The binder covers a surface of the Serratia Rho-binding antiterminator that is built around a helix. One end of this surface is polar, with acidic side chains and histidines that can take part in salt bridges and hydrogen bonds. The other end is greasy, with an isoleucine, a leucine, a tyrosine and a nearby tryptophan. Nothing here rests on experiment: the structures and the effects of the mutations are all predicted.

Target sequence: MNAYQPINCDLHDHLEIACLYSWVLKIELDDGKVITAKPITTLTQPGDGEFLILDDGGDRVSIRLDYIHAITHLDKNKLIHRIVFK

Starting design, a minibinder of 92 residues: MSKIEIFEELLKRMKEASERKGKEIEEIAKELEKVIEKSGKDFTVSVDETERNEFLHVSFKGKPLLVFVKRKIGEPQVYEYNPSEEYKKLLQ

Folding the sequences together gives this model.
Amino acid sequence: MNAYQPINCDLHDHLEIACLYSWVLKIELDDGKVITAKPITTLTQPGDGEFLILDDGGDRVSIRLDYIHAITHLDKNKLIHRIVFK
Amino acid sequence: MSKIEIFEELLKRMKEASERKGKEIEEIAKELEKVIEKSGKDFTVSVDETERNEFLHVSFKGKPLLVFVKRKIGEPQVYEYNPSEEYKKLLQ
């Protein structure tokens, strides 16, 4: 795992907002993987980085924020708003 | 006031608050509540807090329109989830 690179504050804000609204997010990762899940919270782990914690059908998923390429808010399975991180 | 005019006034006040520090988020929320007072229940104002931020939300029929973020460290920000044609239809 390479060293964590902090993301832009505006992008972090969008992740917190998604958590507060309990949106289902389509998350595109840098390696091309796609995860669709409901974000729960962001979490800082000193020495390791910042993470997005998600609920995927009852399973807890953790994504380091600097691996995120893009997120899309889904409303009733329709893609509503896509935000590109990098 | 029409729904569009209410939205524009709310946005104006959020941007003014973001440019002029010193108001507490609850004070800003009360000002926005006065703007929507006669709109029925279509517009709502709410406040949230995280370790990094205080948030002031304006929603229309349960969908977010505006979010004012007062960062505990750093400058405040206003996000618009709608000036798109899709959200203008919601305000119609």

The binder meets the target with four strands and a loop. At the polar end, binder T50, R52, N53, R71 and Y79 engage target D10, H12, D13, H14, E16 and E50. At the greasy end, binder D48, F55, H57, P64, V67 and Y81 cover target I17, L20, Y21 and W23. Each trial mutates the parent, meaning the best design so far, and mutated positions always belong to the binder.

Trial 1 changes T to Y at position 50, R to Q at position 52 and Q to L at position 77, and comes out far behind in the prediction. In the parent's loop, T50 hydrogen-bonds to target E16, while R52 bonds to target H12 and pairs with target E50. Binder Q77 only grazes target D10. Glutamine cannot replace the salt bridge, which may matter, but the variant cannot be placed reliably on the target.

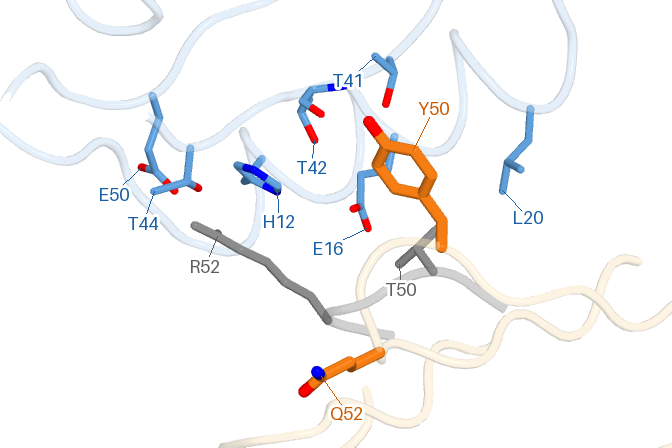
R to Q at position 52 and T to Y at position 50 on the parent's pose near target H12, E16 and E50, with old side chains gray, new ones orange and target residues blue. These views use one predicted model apiece and draw its polar contacts as dashes; some don't hold up in repeat predictions, and the text doesn't count them.

Trial 2 makes P to L at position 64, V to R at position 69 and Y to W at position 81. It ranks far lower. Binder P64 and Y81 both lie against target W23, and binder V69 is at the edge of target D13. All three replacements are larger, so crowding is possible, though the new contacts are uncertain.

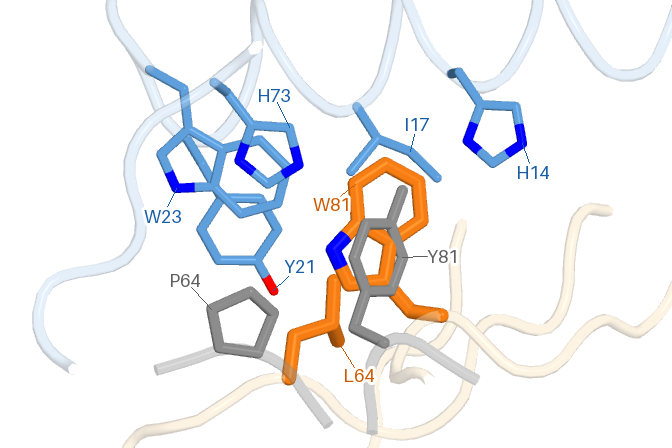
Y to W at position 81 and P to L at position 64, near target I17, Y21 and W23.

Trial 3 combines R to T at position 52, N to Y at position 53, H to Y at position 57 and V to M at position 67, and is strongly disfavored by the calculation. It disturbs the binder's hydrogen-bonding partners for target H12, D13, E16 and Y21, along with packing at target I17. Without a trustworthy pose, the cause stays open.

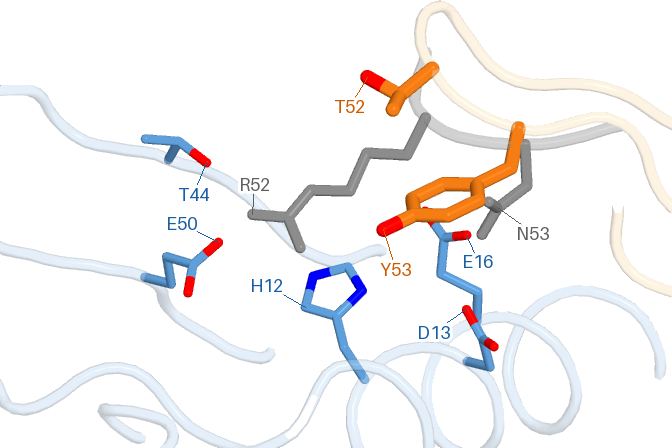
N to Y at position 53 and R to T at position 52, on the parent's pose near target H12, D13 and E16.

Trial 4, with E to K at position 27 and S to N at position 59, is predicted to bind more tightly. On the binder's second strand, S59 hardly reaches target Y21, whereas the longer asparagine rests against it and forms a hydrogen bond. That is the likelier source of the gain, since helical position 27 makes no lasting target contact. Both mutations carry forward.

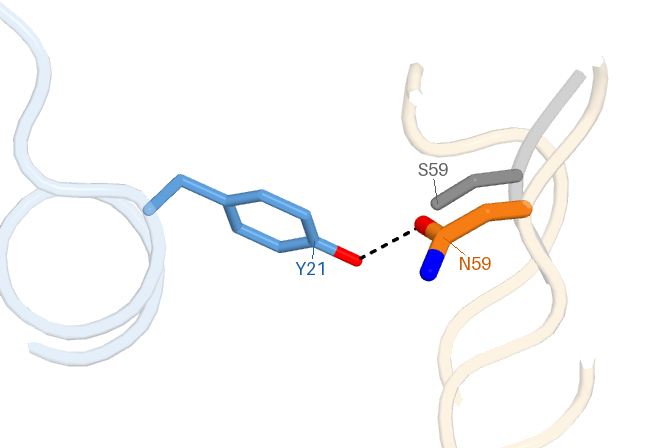
S to N at position 59, beside target Y21.

Trial 5 changes F to M at position 55, V to Y at position 67 and R to Q at position 71, and ranks far lower. Binder F55 and V67 flank target I17, and binder R71 forms salt bridges with target D10 and D13. No dependable pose emerges; altered packing and lost charge could both contribute.

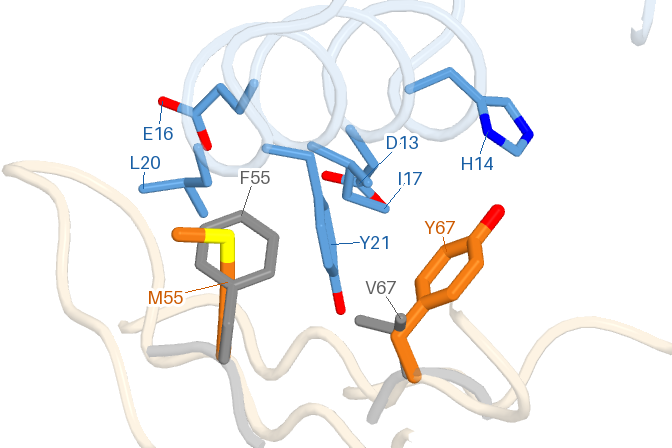
V to Y at position 67 and F to M at position 55, on the parent's pose near target I17 and L20.

Trial 6 brings R to S at position 52, H to Y at position 57 and Y to N at position 79, a set predicted to be very harmful. On the binder's fourth strand, Y79 hydrogen-bonds to target D10 and D13 and lies across target H14 and I17. Asparagine is probably too short for both jobs, but the pose is unresolved and the partners of target H12 and Y21 change too.

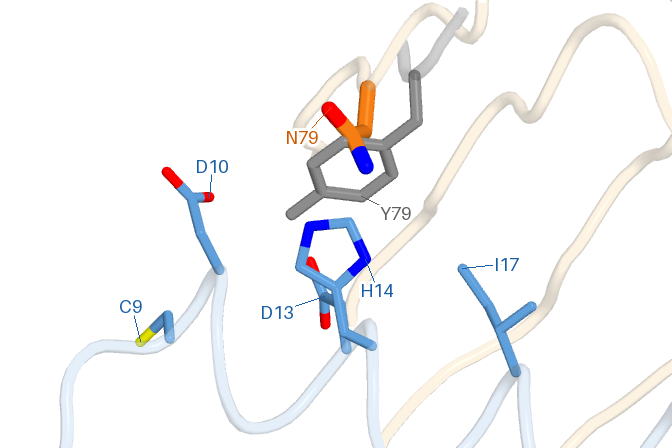
Y to N at position 79, on the parent's pose near target D10, D13, H14 and I17.

Trial 7 pairs R to Q at position 52 with Y to M at position 79, and falls far behind in the prediction. Methionine touches the same target residues as tyrosine but loses the hydrogen bonds. Glutamine only brushes target H12 and gives up the salt bridge to target E50. Packing alone seems insufficient at this polar end.

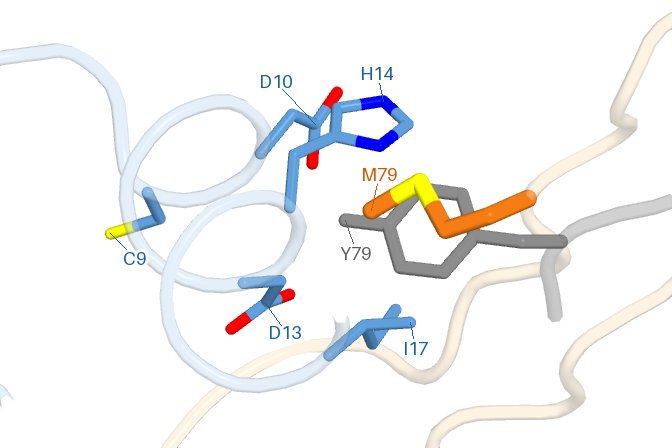
Y to M at position 79, near target D10, D13, H14 and I17.

Trial 8 makes F to L at position 7, L to V at position 11, G to K at position 22 and H to L at position 57, and comes out ahead in the prediction. Position 57 trades a hydrogen bond to target Y21 for packing against both target L20 and Y21, which plausibly suits this greasy patch. The other mutations sit in helices without steady target contact, though they could act through the fold. All four enter the parent.

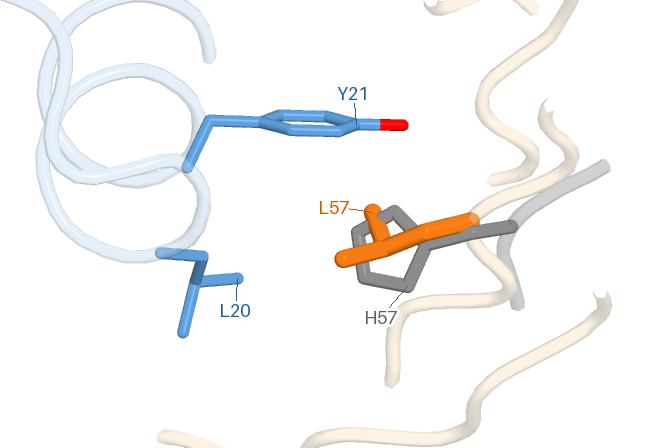
H to L at position 57, beside target L20 and Y21.

Trial 9, L to I at position 57 with Y to V at position 79, is predicted to bind more weakly. Isoleucine keeps target Y21 but loses target L20. Valine keeps target H14 and I17 but reaches neither aspartate, and a new hydrogen bond from binder Q77 to target D13 apparently does not compensate.

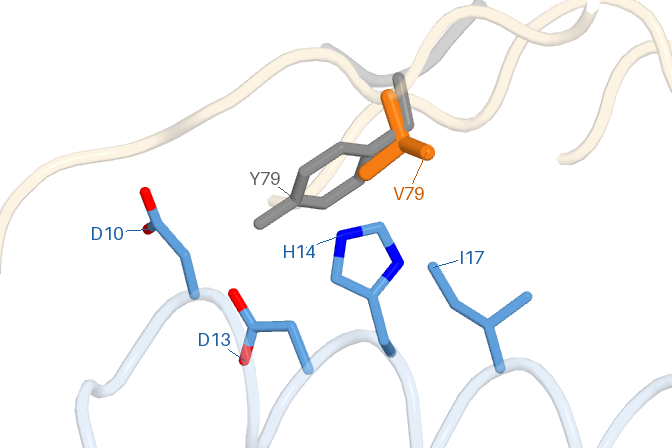
Y to V at position 79, near target D10, D13, H14 and I17.

Trial 10 changes I to E at position 4, K to E at position 23 and G to P at position 40, and ranks about level with the parent. These helix and loop positions have no sustained target contact before or after, consistent with a harmless set. The parent stays unchanged.

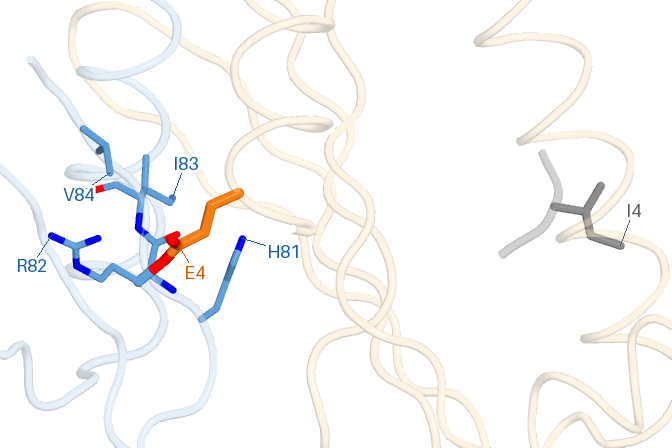
I to E at position 4, with the parent laid onto the new pose, near target H81 through V84.

In trial 11, R to M at position 52, L to F at position 57 and P to D at position 64 are together strongly disfavored by the calculation. Phenylalanine adds contact with target I17, and binder Y81 gains target H14 and I17. However, methionine abandons target H12 and E50, aspartate leaves target Y21 and W23, and binder N59 loses target Y21. The losses appear to outweigh the gains.

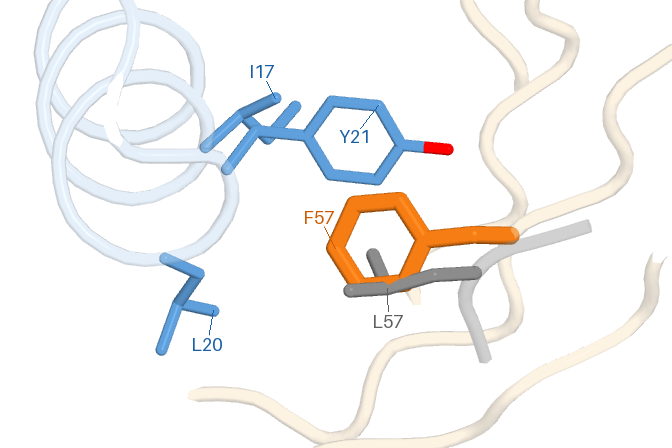
L to F at position 57, near target I17, L20 and Y21.

Trial 12 makes R to K at position 52 and V to E at position 58, and ranks far lower. Lysine keeps a charge for target E50 but lacks the flat guanidinium group that can lie against target H12. Binder V58 scarcely meets target Y21, so glutamate might instead unsettle the strand. There is no reliable pose to test either idea.

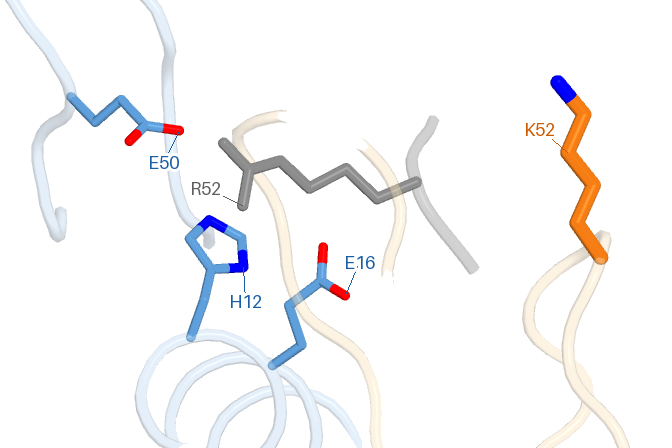
R to K at position 52, on the parent's pose near target H12, E16 and E50.

Trial 13 joins V to R at position 69 with Y to N at position 81, and is predicted to bind much more weakly. The arginine gains salt bridges to target D10 and D13, but the asparagine loses target W23, and binder N59 and Y79 each shed some packing. Extra charge pairs may be poor compensation for aromatic contact.

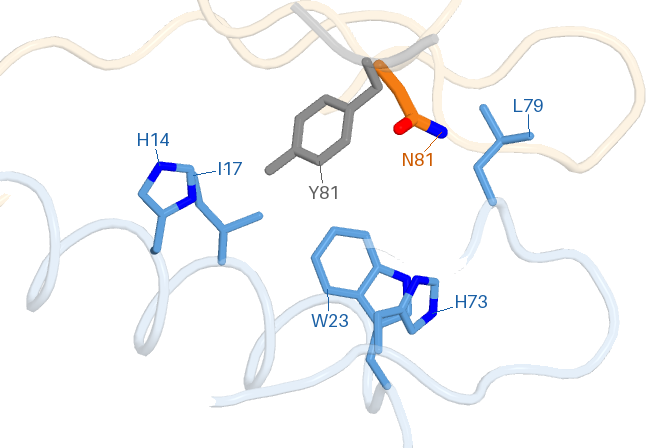
Y to N at position 81, near target W23 and L79.

Trial 14 changes K to E at position 23, F to A at position 55 and N to D at position 82, and is favored by the calculation. Binder F55 covers target E16, I17 and L20, while alanine just grazes that leucine. Yet binder T50 now reaches target L20, and the backbone of binder E51 hydrogen-bonds to target E16, despite bringing like charges close. Removing the ring may let the loop settle closer. Positions 23 and 82 stay off the target, but their effects are not separated out. All three mutations are kept.

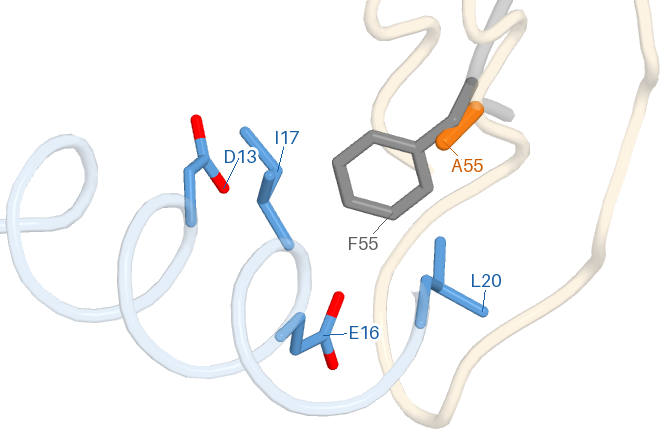
F to A at position 55, near target E16, I17 and L20.

Trial 15 makes R to Y at position 52, V to P at position 67 and R to Q at position 71, and lands far behind in the prediction. It removes the arginines that pair with target D10, D13 and E50. Proline, lacking a backbone NH, may also distort the strand over target I17. The variant finds no convincing placement.

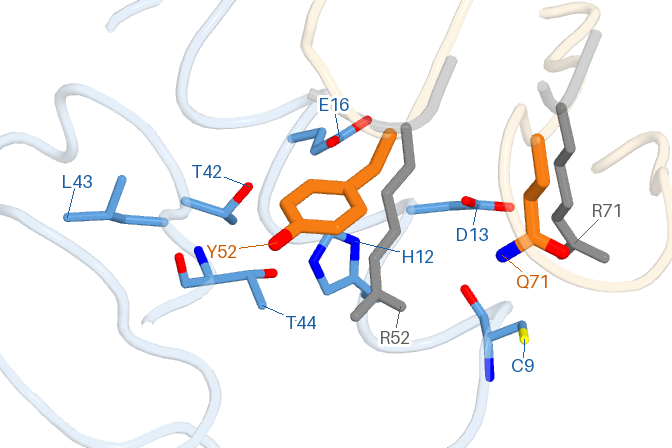
R to Y at position 52 and R to Q at position 71, on the parent's pose near target C9, H12 and D13.

Trial 16, V to L at position 11 with Y to F at position 79, ranks far lower. Position 11 merely regains its starting residue, away from the target, so suspicion falls on the lost tyrosine hydroxyl and its bonds to target D10 and D13. The contacts do not explain why the pose becomes uncertain here when variants with methionine or valine retain one.

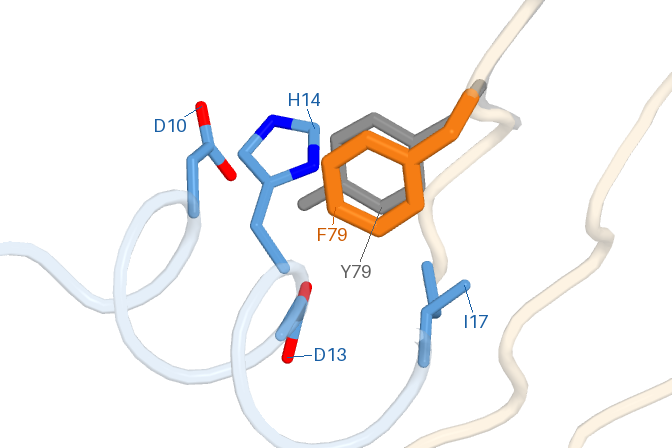
Y to F at position 79, on the parent's pose near target D10 and D13.

Trial 17 combines D to K at position 48, E to G at position 51, R to K at position 52 and L to I at position 57, and is predicted to be very harmful. In the parent, E51 hydrogen-bonds to target T42 and T44 and leans on target L43; glycine does none of this. Binder K48 keeps target L20, and binder K52 keeps the salt bridge but loses target H12 and E16. Isoleucine loses target Y21. A loosened loop is one plausible cause.

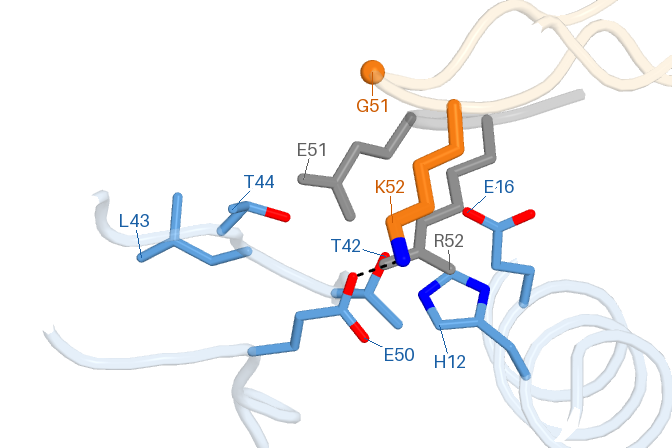
R to K at position 52 and E to G at position 51, near target H12, T42, T44 and E50.

Trial 18 changes T to Y at position 50, R to Q at position 52, V to L at position 58 and P to L at position 64. The calculation strongly disfavors it. The mutations alter both the loop holding target H12, E16 and E50 and the strands beside target Y21 and W23. With no credible pose, their effects cannot be untangled.

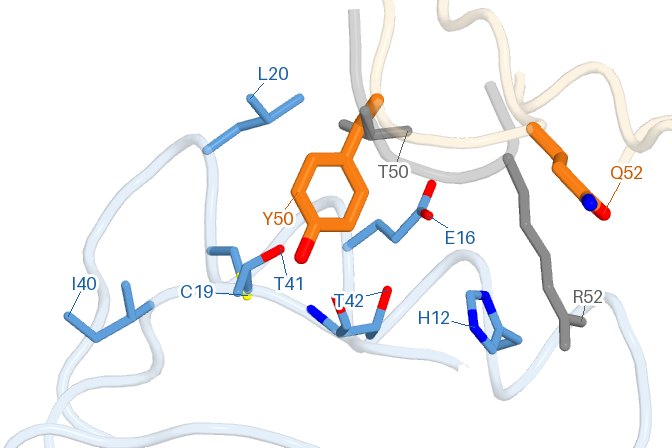
T to Y at position 50 and R to Q at position 52, on the parent's pose near target H12, E16 and L20.

Trial 19, A to T at position 55 with V to R at position 69, ranks lower. Threonine packs against target L20 and arginine pairs with target D13 and E16, but binder T50 loses target E16 and L20. The larger side chains may compete with the loop for the same surface.

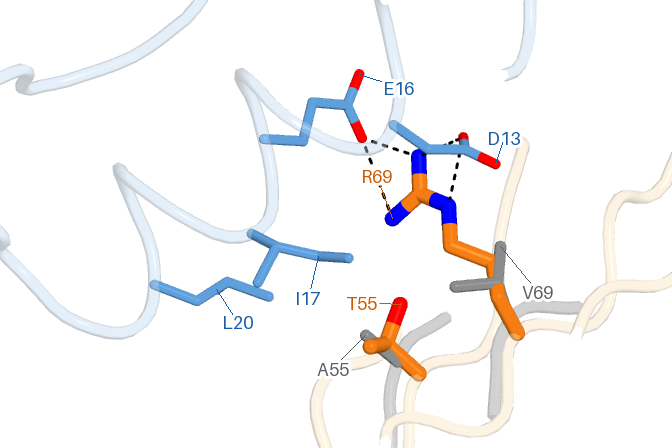
V to R at position 69 and A to T at position 55, near target D13, E16 and L20.

The best design overall comes from trial 14 and also carries the mutations of trials 4 and 8. It ranks far higher than the start, and its interface is predicted with confidence.

Final sequence: MSKIEILEELVKRMKEASERKKEEIEKIAKELEKVIEKSGKDFTVSVDETERNEALLVNFKGKPLLVFVKRKIGEPQVYEYDPSEEYKKLLQ

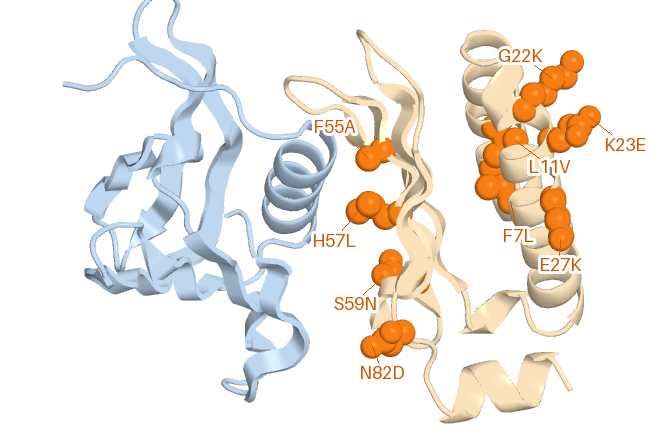
The final complex, with the target pale blue, the binder pale orange and side chains that differ from the start as orange spheres.

At the target's polar end, the predictions favor binder R71 and Y79 against target D10 and D13, and binder R52 against target H12 and E50. Binder T50, E51 and N53 add hydrogen bonds around target E16, with binder E51 also reaching target T42 and T44. A small residue at position 55 appears to give this loop room. At the greasy end, they favor binder L57 and N59 on target Y21, compact binder V67 on target I17, and the rings of binder P64 and Y81 on target W23.

The predictions argue against replacing binder R52, even with lysine, removing the hydroxyl of binder Y79, or adding arginine at position 69 for its salt bridges. Because mutations always come in groups here, each preference is an inference. Together they favor cationic and hydrogen-bonding groups over the target's acids, nonpolar packing over its greasy patch, and no added bulk that displaces existing contacts.